The target is RNA 2',3'-cyclic phosphodiesterase from Thalassovita.

Target sequence: MSRGDLRLFVALDLPEALREALMEVQDGLGVGREVPEENMHVTLAFLDGQSAPVVDALHDMLSAIRMVPVRLTVKGLDLFGGRRSNLVAARVEKVPELTALQEKVAQAARMAGIDLPRRRFKPHVTLMRFAGAMSPEARDRIAAYMAARGDHALDGGEAISFSLYQSHLREGGPVYEALATYPLIVAG

Starting minibinder sequence: MSREELFKLVQFAAFIFARAFPDREEAIREFEEWLKEKFAFYGVEDEELFQEYVRYFENYLDQ

Computed backbone of the complex, before any changes:
């Protein structure tokens, strides 16, 4: 990452009620390191390190997005982290509004000059992290939880904003700072 | 581009450049280069306004 770069991502902001419900899921899982409530989000674009001029252009492009609030339904859990599978996340239902928003955000990033790989959009909220590969005991507990409760749908209400976040690495894990927040309202 | 729209870009840029470049002299140099490119892009030929925005950023850094 070059001098002066900011480590960034764009994410949909979660309603408080959904964050509280996801904390109950964290309690039920009881394994791994919990993602703090304030760090819960649905990533729309991971941008990595970007220069100040690019961030400014990106902000301009993101500010122009007009989208209605996005209904959030959480159903099921997934394991992420490649071969290590060191993340547990709640799966977010992919409704048309969410897909459309993600596409607009990705396009805004590309118009700002960011090289985003084209990937299948898999919306999720990361709940638990593991320092390395999960122990067999942790995997068994996650599997048991999923078998018992993992298909329950949680109505998370509506997301009414998305934000441009800077990621800071701290001793206790990542800290996210919203550099700008963009409302989701009826097309204006 | 209106002057109001241009100033909104400058305000956000000040916030970002200050974060990207902790060193004051480096931040000012990088901001000025960016501002020159923006003035050229939008066809703005106004040296007084350019200096006004540079002073704005300098004051921003001193807060």
């Amino acid at each position: 990452m070059s001098r002066g770069d900011l480590r960034l991502f764009v994410a949909l902001d979660l309603p408080e009620a959904l964050r509280e419900a996801l904390m109950e899921v964290q309690d039920g899982l009881g394994v791994g390191r919990e993602v703090p409530e304030e760090n819960m989000h649905v990533t729309l674009a991971f941008l990595d390190g970007q220069s100040a001029p690019v961030v400014d252009a990106l902000h301009d492009m993101l500010s122009a997005i007009r989208m209605v609030p996005v209904r959030l339904t959480v159903k099921g859990l997934d394991l992420f982290g490649g071969r290590r599978s060191n993340l547990v996340a709640a799966r977010v239902e992919k409704v048309p509004e969410l897909t459309a928003l993600q596409e607009k955000v990705a396009q805004a990033a590309r118009m700002a000059g960011i090289d985003l790989p084209r990937r299948r959009f898999k919306p999720h909220v990361t709940l638990m992290r593991f320092a390395g590969a999960m122990s067999p005991e942790a995997r068994d507990r996650i599997a048991a939880y999923m078998a018992a409760r993992g298909d329950h749908a949680l109505d998370g209400g509506e997301a009414i904003s998305f934000s441009l976040y800077q990621s800071h690495l701290r001793e206790g894990g990542p800290v996210y700072e919203a550099l700008a927040t963009y409302p989701l309202i009826v097309a204006g | 581009m209106s002057r109001e729209e241009l100033f909104k870009l400058v305000q956000f840029a000040a916030f970002i450049f200050a974060r990207a470049f902790p060193d004051r002299e480096e931040a000012i140099r990088e901001f000025e280069e960016w501002l020159k490119e923006k003035f050229a892009f939008y066809g703005v030929e106004d040296e007084e306004l350019f200096q006004e925005y540079v002073r704005y950023f300098e004051n921003y850094l001193d807060q």

All structures and binding outcomes described here come from computation, and none has been measured.

The first mutant is L9F+R19A, in the binder's first helix. L9 rests against target D60, while R19 hydrogen-bonds to target Q166, forms a salt bridge with E177 and lies against L179. The modelled interaction gets much weaker, and the binder no longer takes up a reliable position. Alanine cannot make arginine's polar bonds, a plausible cause, although phenylalanine beside the target's acidic D60 may also contribute.

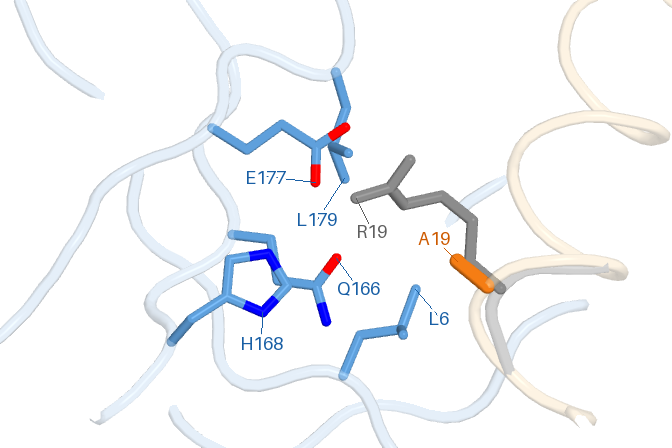
R19A near target Q166, E177 and L179, with the old side chain in gray, the new one in orange and target residues in blue. These views use one predicted model apiece and draw its polar contacts as dashes; the discussion ignores those that don't recur across predictions.

L9R+F15M also begins from the starting sequence, where L9 meets target D60 and F15 meets target L179. Predicted affinity rises sharply, and this mutant becomes the parent sequence. R9 adds a salt bridge to its contact with D60, and M15 preserves the nonpolar contact with L179. Binder F12 gains target V55, while binder A13 loses a backbone hydrogen bond to target D56. Giving an acidic residue a positive partner is the likeliest benefit, though the two substitutions are not tested separately.

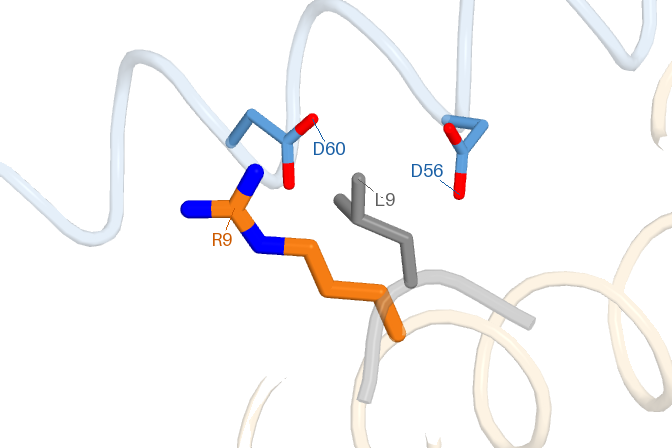
L9R beside target D56 and D60.

In the parent sequence, F17 covers target A52 and P53, and R19 bonds to target Q166 and E177 while touching L6 and L179. With F17L+R19Y, the modelled interaction stays about as strong, and the parent is kept. L17 only grazes A52. Y19 gives up the salt bridge but lies against target L6, Q166 and H168, and binder R9 gains a hydrogen bond to the backbone of target D56. These gains may offset the losses, which suggests that a charge at position 19 is not indispensable.

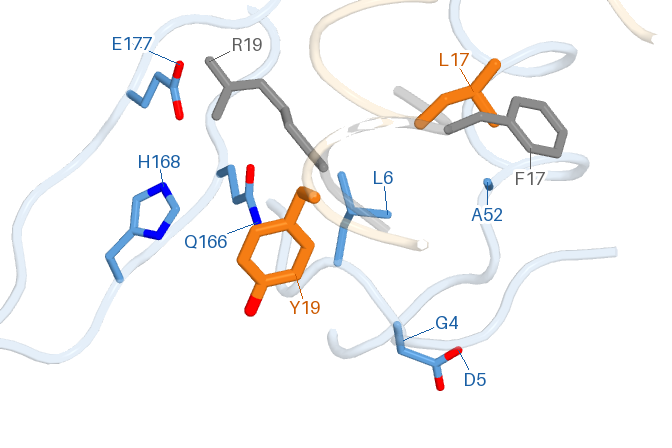
F17L+R19Y, with target L6, A52, Q166, H168 and E177.

F17Y+A20V adds a hydroxyl to the ring that covers target A52 and P53, and enlarges the alanine next to target G4. The modelled interface deteriorates. Y17 holds A52 but not P53, and V20 meets target L6 and A52. Binder K38 gains a salt bridge to target D56, but binder F21 leaves target G4 and binder E26 loses its salt bridge to target R3. The substitutions may shift how this end of the helix sits, though neither can be singled out.

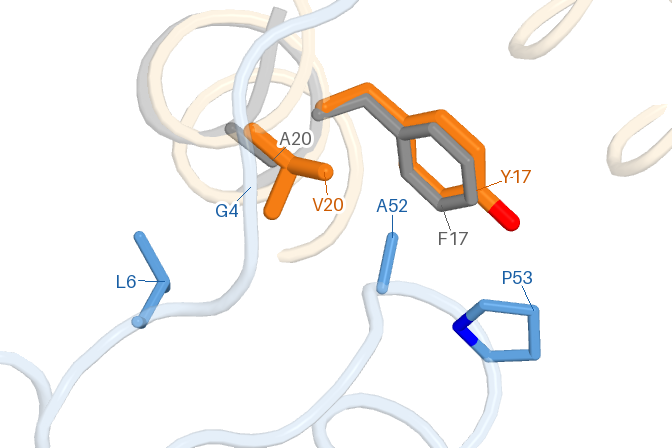
F17Y+A20V among target G4, L6, A52 and P53.

R19L+F21V replaces the arginine bonded to target Q166 and E177, along with the loop phenylalanine that touches target G4. Predicted affinity falls steeply. L19 merely brushes target L6, Q166 and L179, and V21 makes no lasting contact. Leucine offers neither arginine's polar bonds nor tyrosine's broad ring, which probably explains part of the loss.

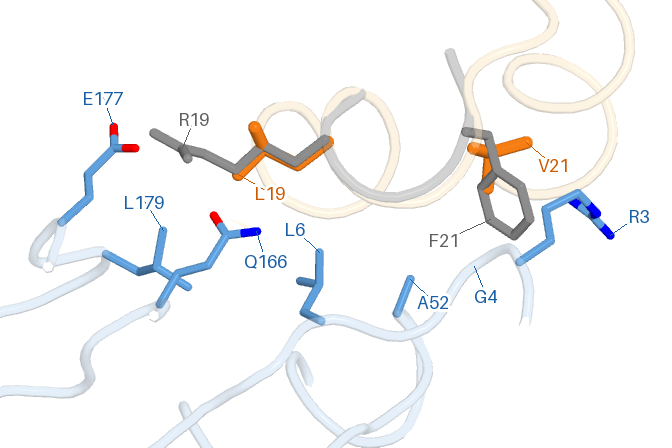
R19L+F21V, shown with target G4, L6, Q166, E177 and L179.

Binder F12 lies across target V55, D56, H59 and L179, and M15 shares the contact with L179. Changing both, in F12H+M15L, makes the modelled interaction much weaker, leaving no dependable bound arrangement to inspect. Histidine is smaller and more polar than phenylalanine and may fill this partly nonpolar site poorly, but a contribution from L15 cannot be excluded.

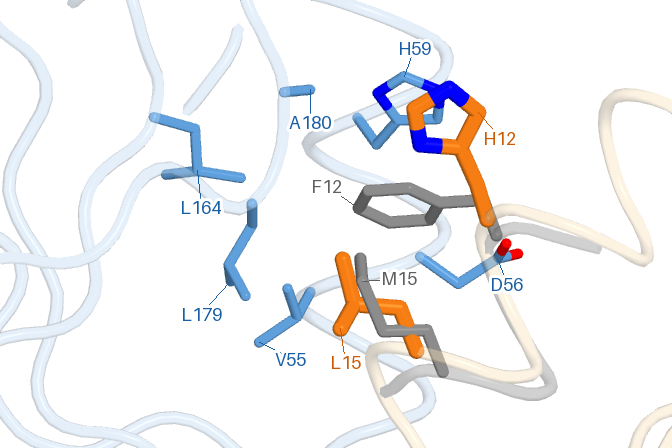
F12H+M15L near target V55, D56, H59 and L179.

R19Q+A20K alters neighbors in the first helix: R19, partner of target Q166 and E177, and A20, which sits against target G4. The modelled interface deteriorates severely, and the binder's placement becomes uncertain. Glutamine can hydrogen-bond but is shorter than arginine and uncharged. Lysine at position 20 also brings a positive charge near target R3, so either substitution could be responsible.

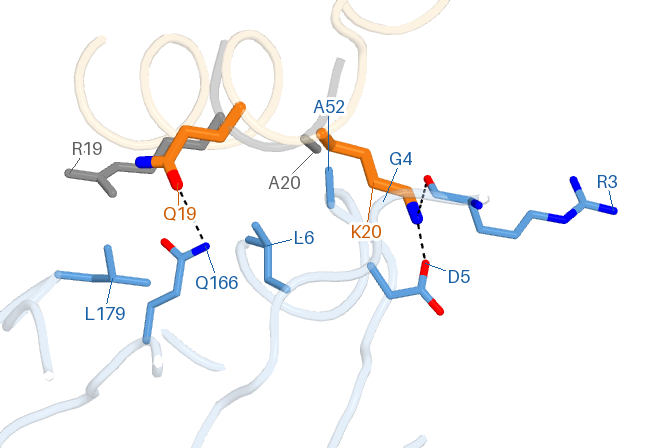
R19Q+A20K, with target R3, G4, L6, Q166 and L179.

F12Y+E26D adds a hydroxyl to the ring lying on target V55, D56, H59 and L179, and shortens the second-helix glutamate that pairs with target R3. There is a large fall in predicted affinity. Y12 touches target H59 and A180 but loses the ring's other partners, and D26 has no stable contact. The hydroxyl may be hard to accommodate, although the broken salt bridge is another candidate.

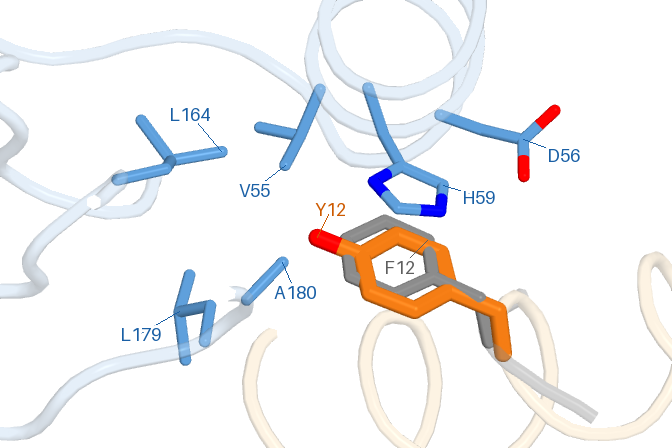
F12Y at target V55, D56, H59, L179 and A180.

R19K+E26Q changes the binder residues that form salt bridges with target E177 and R3, respectively. Predicted affinity is essentially unchanged, so the parent sequence stays. K19 retains E177, L6 and L179 on the target, without the hydrogen bond to Q166, while Q26 makes no steady contact. Lysine seems an adequate substitute for arginine. The R3 bridge also appears dispensable, which points toward F12Y as the larger problem in the previous mutant.

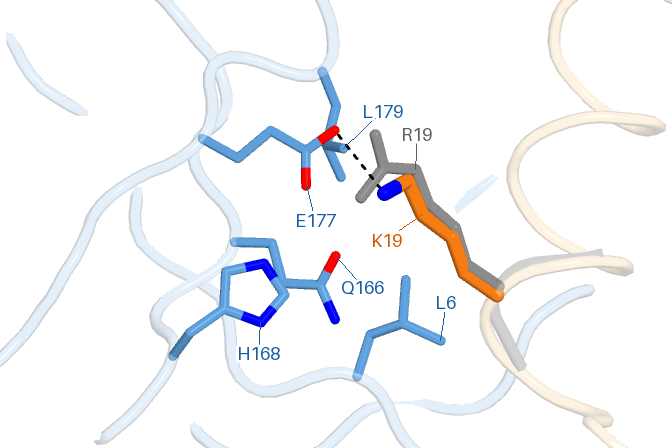
R19K beside target L6, Q166, E177 and L179.

F7L+W34V combines a first-helix position that has no regular target contact with a second-helix tryptophan that rests on target P53 and D56 and hydrogen-bonds to D56. The modelled interaction gets stronger, and both substitutions enter the parent sequence. L7 stays out of the interface, and V34 still touches P53 and D56. Binder K38 now forms salt bridges with target D56 and D60, and binder F12 trades target D56 for A180. Removing the bulky tryptophan may let the lysine approach the acidic pair, although an indirect effect of L7 is possible.

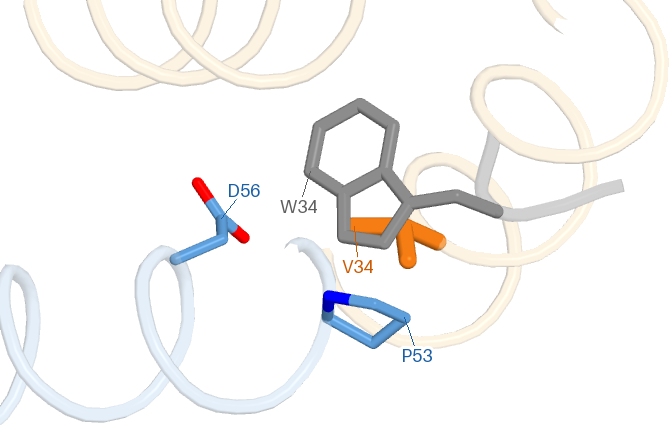
W34V next to target P53 and D56.

I16L+K38Y acts on the isoleucine that contacts target A52 and V55 and the lysine that bridges to target D56 and D60. Predicted affinity falls a long way below the new parent's. L16 keeps its partners and adds target L6 and D56, but binder F12 loses target V55 and A180. Y38 hydrogen-bonds to D56 and cannot form salt bridges. Both the lost charge and the altered fit around F12 are plausible causes.

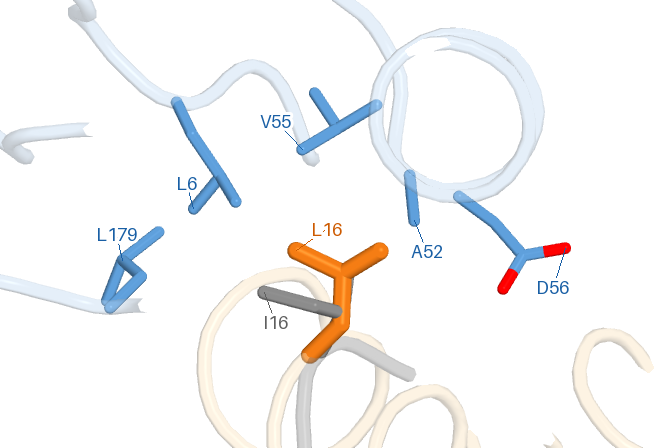
I16L among target L6, A52, V55, D56 and L179.

In K8E+V34R, the outgoing lysine has no consistent target partner, and the valine touches target P53 and D56. The modelled interface improves, making this mutant the parent sequence. E8 hydrogen-bonds to target H59. R34 lies along target D56 and A57 and forms salt bridges with D56 and D60, while binder Y42 gains a hydrogen bond to D60. Arginine's slender, flexible chain seems to deliver charge to the acidic patch without displacing binder K38. Either substitution, or both, could account for the gain.

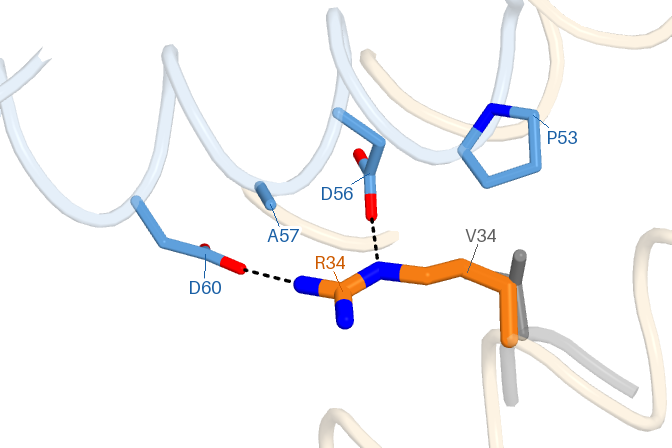
V34R, with target P53, D56, A57 and D60.

F12 now spans target V55, D56, H59, L179 and A180, whereas F21 only skims target A52. With F12L+F21Y, the modelled interaction gets weaker. L12 retains only H59, and Y21 remains marginal, near target A52 and P53. Binder M15 also loses target L179, and binder R19 loses target L6. Leucine is nonpolar but probably lacks the breadth to span this site.

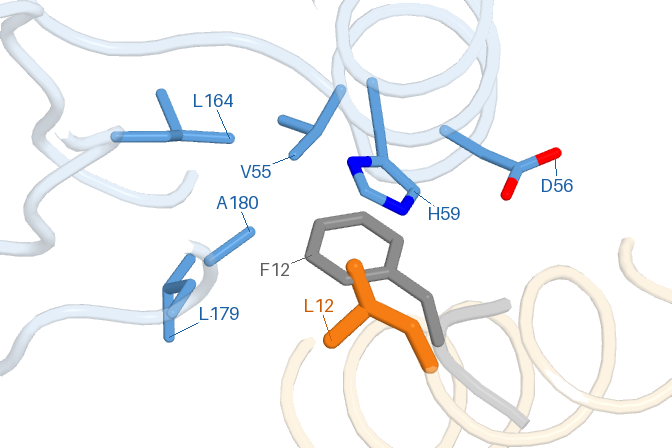
F12L near target V55, D56, H59, L179 and A180.

R9E+F12R reverses the charge paired with target D60 and replaces the ring lying between target V55, H59 and L179. Predicted affinity falls drastically, and the model cannot settle on a trustworthy complex. E9 would be expected to repel D60, while R12 would put a charge into a partly nonpolar site. Their separate effects are unknown.

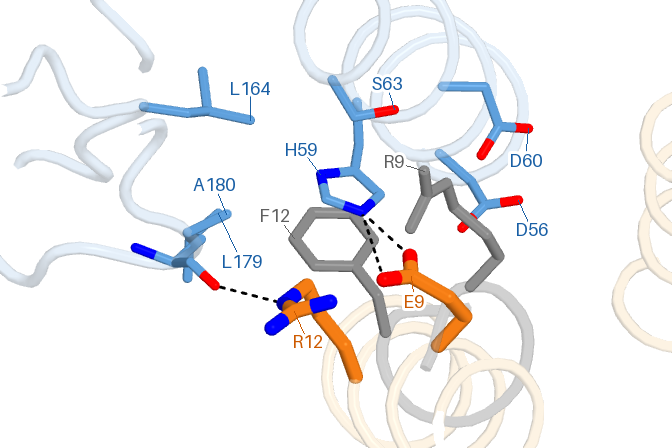
R9E+F12R, with target D56, H59, D60, L179 and A180.

M15V+A20Y shortens the side chain on target L179 and enlarges an alanine that is only lightly in contact with target G4, L6 and A52. The modelled interface holds roughly level, and neither substitution is carried forward. V15 loses L179, though binder I16 picks up target L179 and L6. Y20 spreads over target G4, D5, S51 and A52 and hydrogen-bonds to D5. Position 20 evidently has room for a large residue, whose contacts may compensate for the smaller V15.

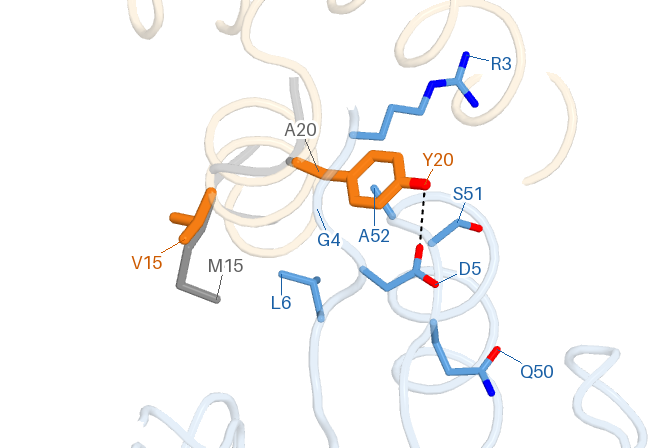
M15V+A20Y, shown with target G4, D5, S51 and A52.

R19K+E32D involves the arginine that touches target L6 and bonds to Q166 and E177, plus a second-helix glutamate with no stable target contact. Predicted affinity hardly moves, and the parent sequence is retained. K19 keeps both polar interactions but not the contact with L6, and D32 stays clear of the target. Again, lysine appears able to do arginine's job here.

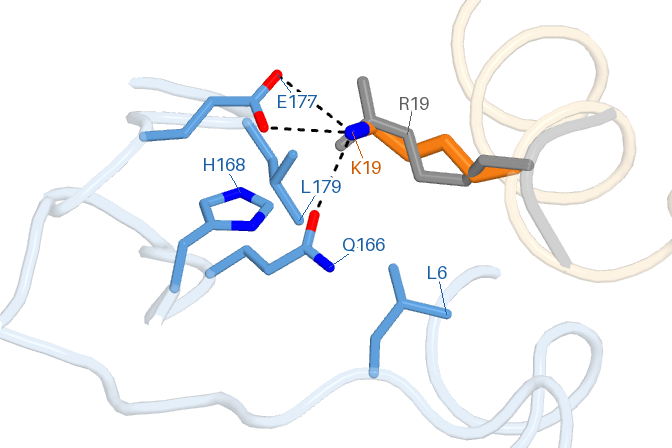
R19K with target L6, Q166, H168 and E177.

The best design overall is the parent sequence established by K8E+V34R. Relative to the start it carries F7L+K8E+L9R+F15M+W34R, with much higher predicted affinity and a confidently modelled interface.

Final sequence: MSREELLERVQFAAMIFARAFPDREEAIREFEERLKEKFAFYGVEDEELFQEYVRYFENYLDQ

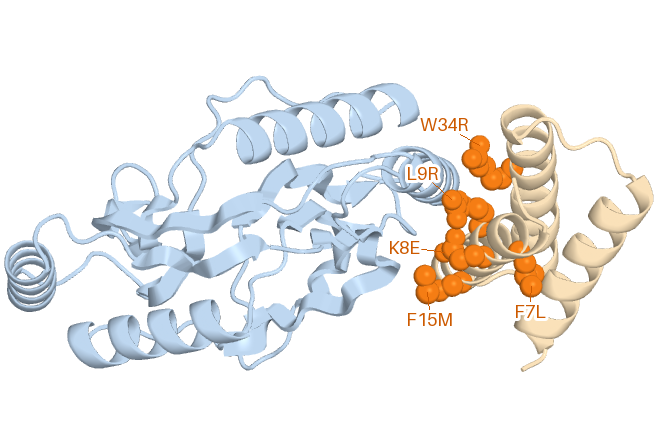
The whole final complex, with the target in pale blue, the binder in pale orange and side chains that differ from the start as orange spheres.

The predictions favor positive charge facing the target's acidic D56 and D60, supplied by binder R9, R34 and K38. Binder Y42 and E8 add hydrogen bonds to target D60 and H59. Beside these polar contacts, the favored residue at position 12 is phenylalanine, spanning target V55, H59, L179 and A180. Nonpolar binder side chains complete the surface: M15 on target L179, I16 on A52 and V55, F17 on A52 and P53, and F41 on M61. Position 19 appears to need a long side chain with a polar tip, either arginine or lysine reaching target E177, or tyrosine lying against Q166 and H168. The salt bridge from binder E26 seems optional.

Because substitutions come in pairs, the warnings are inferences. The predictions argue against histidine, tyrosine, leucine or arginine at position 12, against alanine, leucine or glutamine at 19, against an acidic residue at 9, and against giving up the charge at 38.